Student: The target is a Myb superfamily transcription factor from flowering plants (Mesangiospermae), possibly just one domain: MDKKPIKSQDVEVRKGPWTMEEDLILMNYIANHGEGVWNSLARSAGLKRTGKSCRLRWLNYLRPDVRRGNITPEEQLLIMELHAKWGNR

The starting design is an 89-residue minibinder: MSEEGERLLEAFRREMREILRRILELFKTGEISAEALEELDRRFEYLASLGREMEEAGVDEEILAEQENLFVTAYNYYLKLRKEYRRQQ

Structure prediction before any mutation:
């Protein structure tokens, strides 16, 4: 980013761990619009993150095929029932 | 963990289980309405706000990560439910 300073980007780019609110926004946007050009995706979705950060968050954590651990036995049971009904459809 | 953090975590877990049961019920019956999807959208937004409040209340990072794993998993199943709704139209 050396063509011109992007003042709004410098002021508004969020640093630190992704929040559930940010994850929700990104997941919903991709569900409605598909994986697109990542730089325009962040702005279009209203996320204060770089396109690279959005791409990495999606690919490494948010995608449905990423395995996530540390779910309680009761919650795991509910998820397994969902998977049995609709996990392959 | 503080009393506020414990209260927030209990509210989050209760709402999450209700959301999961609702998603499962809709998959089982196949009777998915726009009103049910709008309700679930609001409930996921409420969950995300509870996640922010838990973080602000100082809930332990390991506990927050466990809840976010479940949050992302549940939301991915909700997105499958939305996809099924669109297919039925």
């Amino acid at each position: 980013m050396d063509k011109k300073p992007i003042k709004s980007q410098d002021v508004e780019v969020r640093k630190g761990p992704w929040t559930m609110e940010e994850d929700l926004i990104l997941m919903n946007y991709i569900a409605n619009h598909g994986e697109g050009v990542w730089n325009s995706l962040a702005r279009s979705a209203g996320l204060k993150r770089t396109g690279k950060s959005c791409r990495l968050r999606w690919l490494n954590y948010l995608r449905p095929d990423v395995r996530r651990g540390n779910i309680t036995p009761e919650e795991q049971l509910l998820i397994m029932e969902l998977h049995a009904k609709w996990g392959n459809r | 963990m503080s009393e506020e953090g414990e209260r927030l975590l209990e509210a989050f877990r209760r709402e999450m289980r209700e959301i999961l049961r609702r998603i499962l019920e809709l998959f089982k019956t196949g009777e998915i309405s726009a009103e049910a999807l709008e309700e679930l959208d609001r409930r996921f937004e409420y969950l995300a706000s509870l996640g922010r409040e838990m973080e602000e209340a100082g809930v332990d990072e390991e506990i927050l990560a466990e809840q976010e794993n479940l949050f992302v998993t549940a939301y991915n199943y909700y997105l499958k439910l939305r996809k099924e709704y669109r297919r039925q139209q």

Where do they meet?

Tutor: The binder's third helix lies across the target helix running from Met20 to Asn32, and also reaches target Tyr61 and Leu62. Its second helix touches target Met20 and Glu21, while its first meets a later target helix around Leu82. All structures and binding effects here are computed, not measured.

Student: What happens with the first candidate, Tyr75His + Asn76Arg?

Tutor: Binder Tyr75 rests on target Leu24, Met27 and Asn28, hydrogen-bonding to the last. Asn76 touches target Met27 and Pro64 and bonds to the Leu62 backbone. The result is a large predicted loss, with no reliable pose. Histidine may cover less of the greasy surface, or arginine may be too long for that backbone bond.

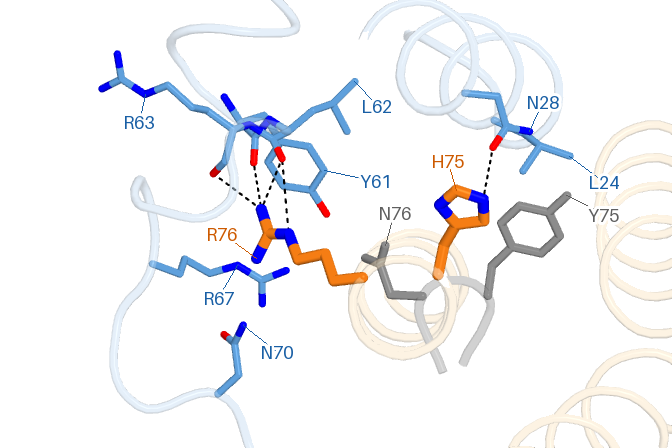
Tyr75His and Asn76Arg near target Leu24, Asn28 and Leu62, with old side chains gray, new ones orange and target residues blue. Each close-up shows one of several predicted models, with close polar atoms joined by dashes; the description keeps to bonds found in a majority of the models.

Student: And Tyr77Trp + Glu84Ile?

Tutor: Tyr77 lies against target Leu82 and hydrogen-bonds to His83; Glu84 has no lasting contact. The modelled interface improves, and this becomes the working design. Trp77 meets a different patch, target Ile71, Thr72 and Pro73, bonding to the Ile71 backbone. Its broad ring and NH plausibly suit that stretch. Ile84 makes no steady contact, though its contribution cannot be separated.

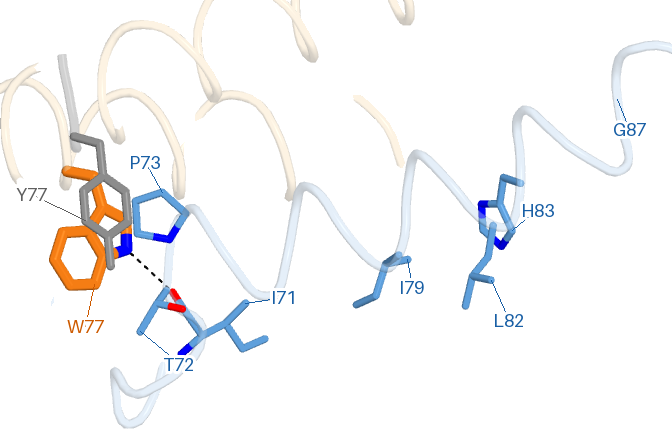
Tyr77Trp with target Ile71, Thr72, Pro73, Leu82 and His83.

Student: What about Ala48Phe + Phe71Lys?

Tutor: Ala48, in the second helix, sits against target Met20 and Glu21, and Phe71, in the third, covers target Met20 and Leu24. Binding is predicted to weaken sharply, and no dependable pose emerges. A ring may not fit where alanine was, and lysine would bring charge onto a nonpolar patch.

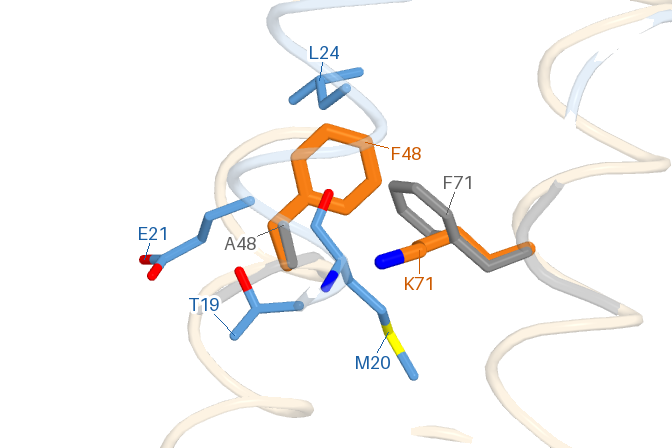
Ala48Phe and Phe71Lys overlaid on the earlier pose, beside target Met20, Glu21 and Leu24.

Student: How does Ile23Ser + Asn69Gly + Lys80Glu fare?

Tutor: Ile23 grazes target Pro73, and Lys80 has no steady partner. Asn69 hydrogen-bonds to target Tyr61 and Arg67, and also holds Tyr61 through its backbone. This candidate is predicted to bind more tightly, so all three replacements are kept. Gly69 retains the backbone bond, while Ser23 and Glu80 make no lasting contact. Binder Arg17 now reaches target Glu81 and Ala84, and Trp77 reaches target Gln76. Perhaps smaller side chains let the helices settle closer.

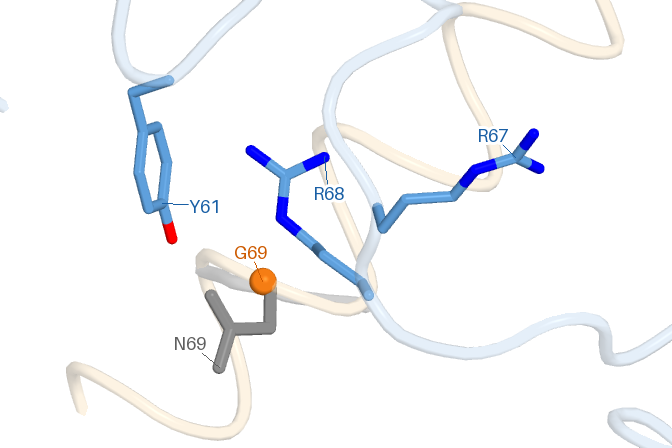
Asn69Gly beside target Tyr61, Arg67 and Arg68.

Student: What does Phe71Arg do alone?

Tutor: It replaces the ring covering target Met20 and Leu24, and the modelled interface deteriorates badly. Arginine still touches Met20 and bonds to its backbone, but leaves Leu24. Binder Gly69 and Val72 lose target Tyr61, and Leu70 loses target Met80. A new hydrogen bond apparently cannot pay for the missing nonpolar packing.

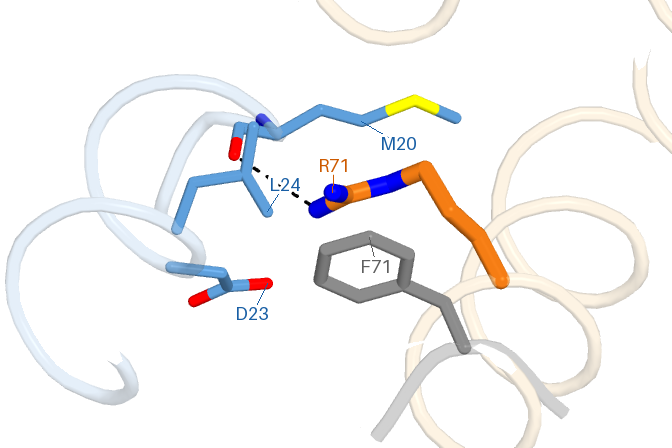
Phe71Arg with target Met20, Asp23 and Leu24.

Student: Next is Leu47Tyr + Gly69Leu + Arg82Asn.

Tutor: Leu47 brushes target Met20, Gly69 has its backbone bond to target Tyr61, and Arg82 hydrogen-bonds to target Asn28 and Asn32. The predicted loss is large, leaving no trustworthy pose. Leucine could crowd Tyr61, and asparagine is probably too short for arginine's bonds, but the effects are entangled.

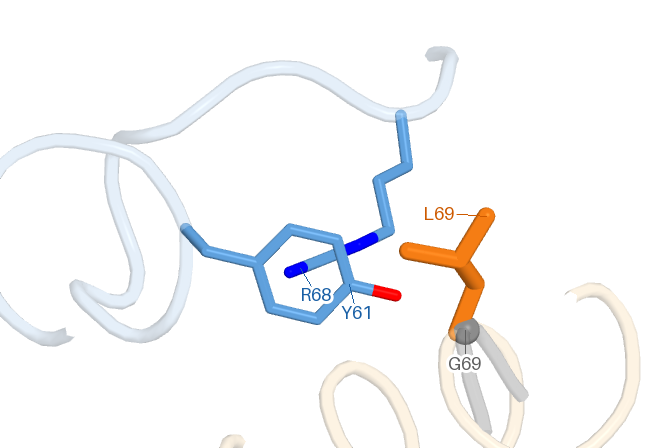
Gly69Leu overlaid on the earlier pose, near target Tyr61 and Arg68.

Student: And Arg13His + Glu55Gln + Tyr75Phe?

Tutor: Arg13, in the first helix, skims target Met80, and Glu55, in the second, skims target Arg14 and Thr19. Tyr75 has its ring packing and its bond to target Asn28. Predicted binding is essentially unchanged, so the working design stays. Phe75 keeps the packing without the bond, His13 settles on Met80, and Gln55 just reaches Thr19. Binder Leu24 also picks up target Pro73 and Leu77. The hydroxyl may be dispensable, or the added contacts may offset its removal.

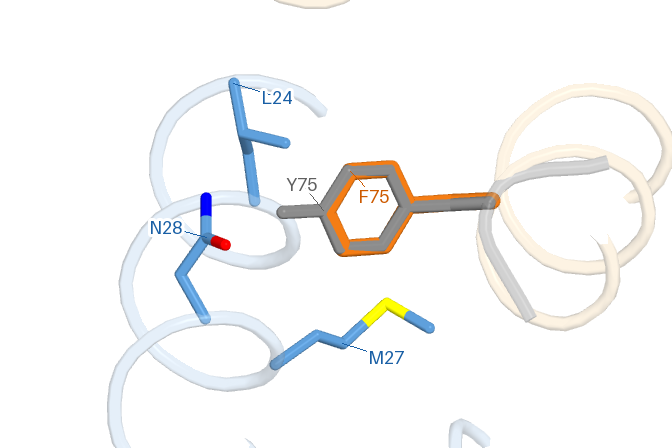
Tyr75Phe against target Leu24, Met27 and Asn28.

Student: What about Arg13Gln by itself?

Tutor: Arg13 has only that glancing contact with target Met80. The prediction stays about level, and the replacement is not kept. Glutamine touches Met80 just as lightly, suggesting that the positive charge matters little here.

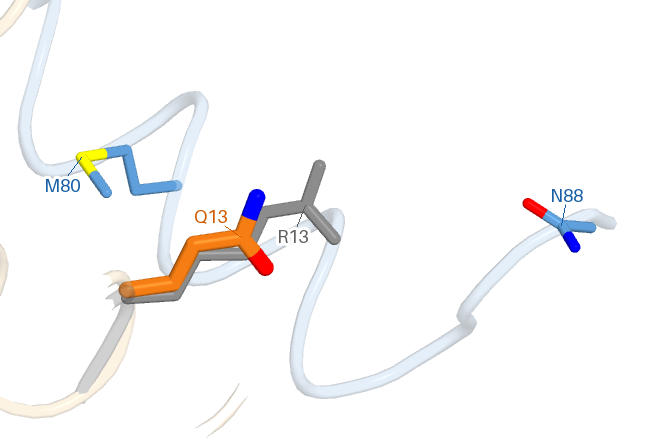
Arg13Gln near target Met80 and Asn88.

Student: How about Leu70Asn + Tyr75Glu + Arg82Gln?

Tutor: Leu70 rests on target Gln76 and Met80, Tyr75 on the target's Leu24 to Asn28 patch, and Arg82 bonds to target Asn28 and Asn32. This candidate is predicted to bind far more weakly and has no convincing pose. Polar groups on nonpolar surfaces are a likely cost, as is the shorter reach at 82.

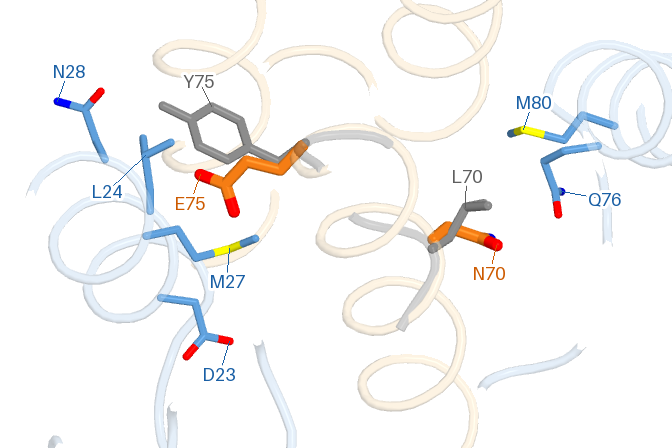
Leu70Asn and Tyr75Glu overlaid on the earlier pose, with target Leu24, Met27, Asn28, Gln76 and Met80.

Student: And Leu9Ile + Leu64Ala + Phe71Ile?

Tutor: Leu9 has no regular contact, Leu64 brushes target Met20, and Phe71 spans target Met20 and Leu24. A large loss is predicted. Ile9 and Ala64 make no steady contact, and Ile71 reaches only Met20. The bonds from Gly69 to target Tyr61 and from Tyr75 to target Asn28 disappear. As with arginine, target Leu24 is let go, so position 71 seems to need a ring's reach, though the other replacements may contribute.

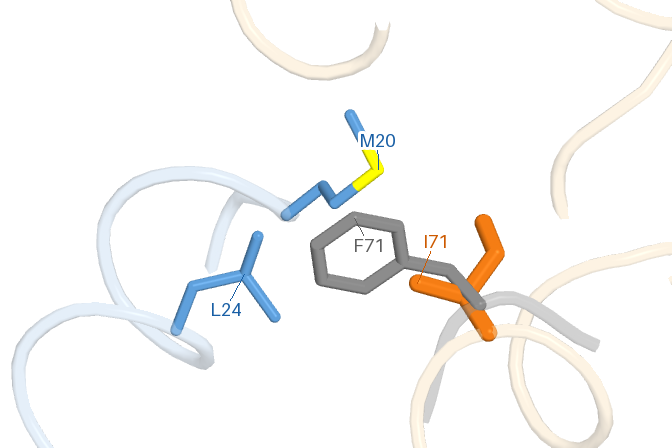
Phe71Ile with target Met20 and Leu24.

Student: What does Leu24Ile do in the binder's first helix?

Tutor: That leucine touches target Glu74. The replacement is predicted to strengthen binding and joins the working design. Isoleucine keeps Glu74 and adds target Pro73 and Leu77, although binder Arg17 loses target Ala84. The two side chains are the same size, so branching nearer the backbone probably fits this surface better.

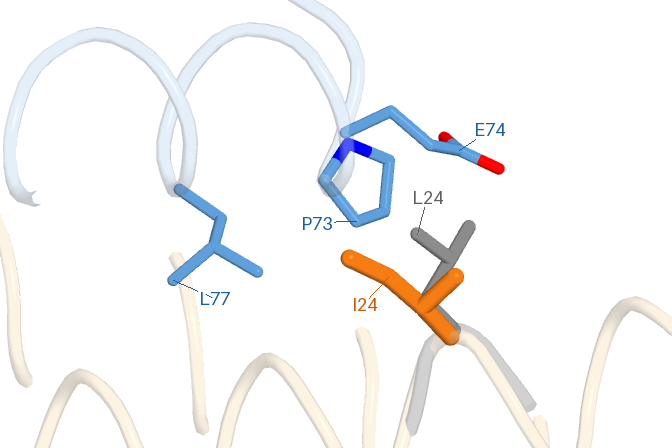
Binder Leu24Ile against target Pro73, Glu74 and Leu77.

Student: Then Lys28Glu + Ala65Glu + Arg82Lys?

Tutor: Lys28 has no steady partner, Ala65 grazes target Tyr61, and Arg82 bonds to target Asn28 and Asn32. The modelled interface deteriorates markedly. The glutamates gain no contacts, and Lys82 merely brushes Asn28. Leu70 also loses target Met80, and Trp77 loses target Gln76. Lysine keeps the charge but lacks arginine's forked tip, which may be needed to bridge the asparagines.

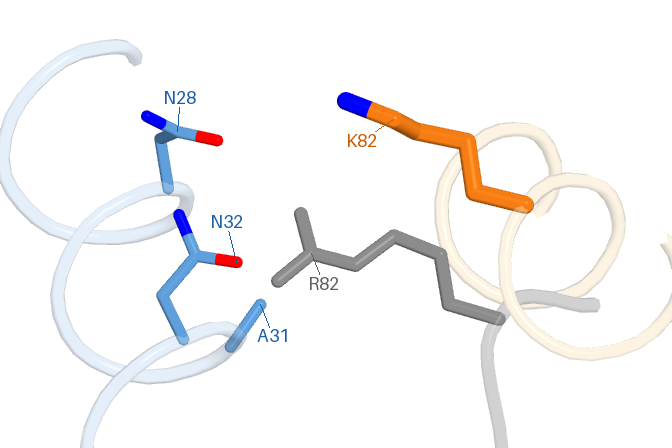
Arg82Lys near target Asn28, Ala31 and Asn32.

Student: What about Leu79Val?

Tutor: Leu79, in the third helix, lies on target Ala31. Valine is predicted to weaken binding and is set aside. It still touches Ala31. Elsewhere Trp77 loses target Gln76, while Arg13, Leu20 and Leu70 gain contacts with target His83, Pro73 and Gln76, respectively. The contacts do not explain the loss; valine's weaker preference for helices might.

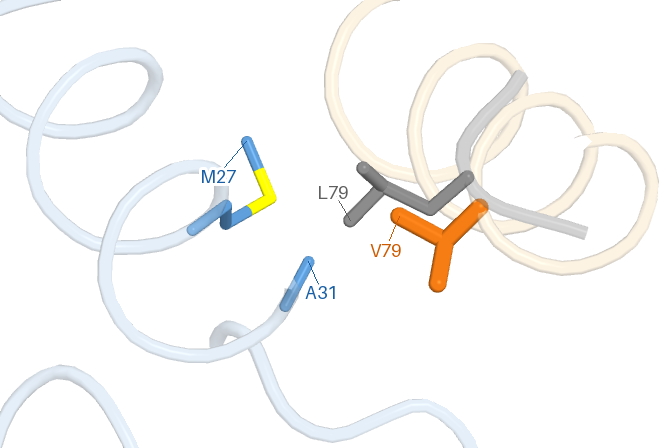
Leu79Val beside target Met27 and Ala31.

Student: And Glu66Gln + Tyr75Phe?

Tutor: Glu66 has no lasting contact, while Tyr75 lies on target Leu24, Met27 and Asn28, bonding to Asn28. This gives a predicted loss. Gln66 finds no partner, Phe75 keeps the packing without the bond, and Leu70 slips off target Met80. Since Phe75 appeared earlier in a neutral candidate, the hydroxyl may help only modestly, or Gln66 may be responsible.

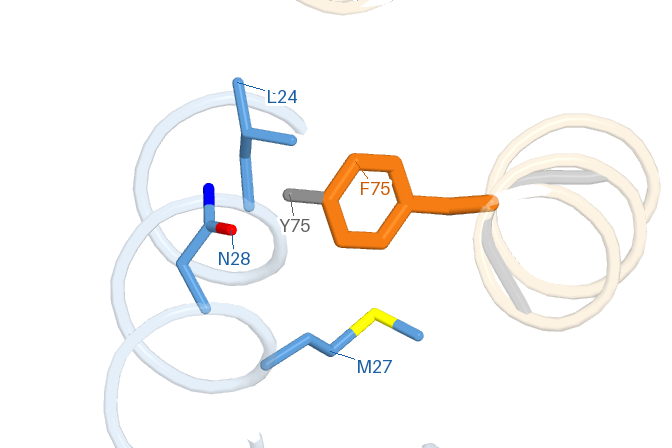
Tyr75Phe with target Leu24, Met27 and Asn28.

Student: What happens with Glu66Gln + Tyr75Phe + Arg82Lys?

Tutor: This changes the same two residues, plus the arginine bridging target Asn28 and Asn32. It is predicted to bind much more weakly than the working design. Phe75 packs as before, Lys82 scarcely reaches Asn28, and Arg17 loses target Met80 and Glu81. Only Arg82Lys separates this from the previous candidate, so the deeper loss points to arginine's hydrogen bonds.

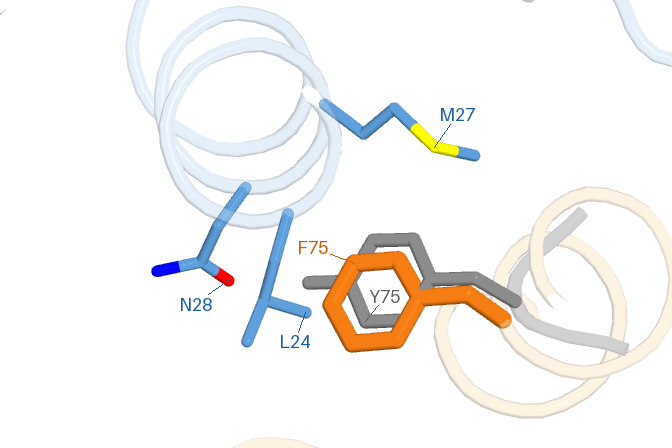
Tyr75Phe beside target Leu24, Met27 and Asn28.

Student: And Leu47Val + Val72Trp?

Tutor: Leu47 lightly touches target Met20, while Val72 nestles among target Met27, Tyr61 and Leu62. Predicted binding falls steeply, and no credible pose remains. Tryptophan is probably too large for valine's niche, although it is not tested alone.

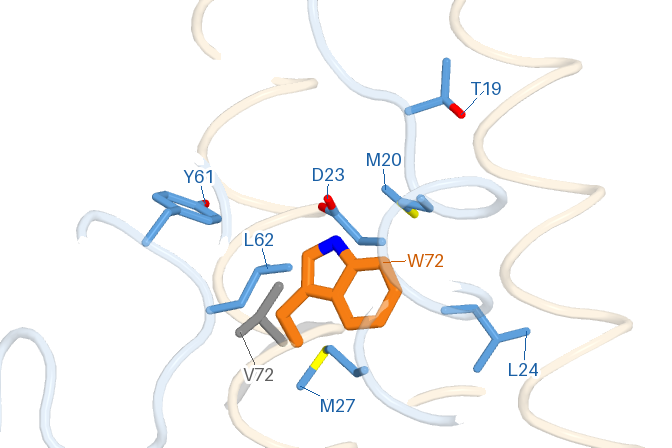
Val72Trp overlaid on the earlier pose, among target Met27, Tyr61 and Leu62.

Student: Which design comes out best overall?

Tutor: The one carrying Ile23Ser + Leu24Ile + Asn69Gly + Tyr77Trp + Lys80Glu + Glu84Ile. It has a confidently modelled interface and is predicted to bind far more tightly than the start. Its sequence is: MSEEGERLLEAFRREMREILRRSIELFKTGEISAEALEELDRRFEYLASLGREMEEAGVDEEILAEQEGLFVTAYNWYLELRKIYRRQQ

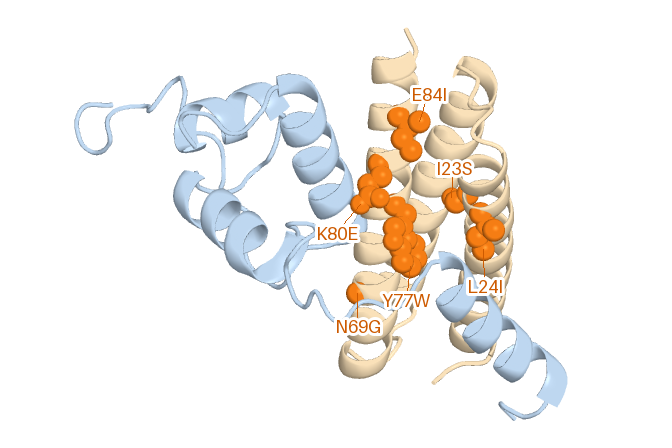
The final complex, with the target pale blue, the binder pale orange and side chains that differ from the start as orange spheres.

Student: So what does this target want from a binder?

Tutor: The predictions favor an interface carried by the third helix. That means an aromatic ring at 71 over target Met20 and Leu24, a compact nonpolar residue at 72 beside target Tyr61, and tyrosine at 75 along target Met27 and Asn28. Leucine is preferred to valine at 79, and arginine at 82 bridges target Asn28 and Asn32.

On the target's Pro73 side, they favor isoleucine at binder position 24. Tryptophan at 77, like glycine at 69, belongs to a favorable combination but is not isolated. Position 13 appears tolerant.

They argue against charged residues at 71 or 75, shortening Arg82, and adding bulk at 48, 69 or 72, though most of those warnings come from combined replacements. Matching charge or greasiness alone seems insufficient here: shape and reach matter too.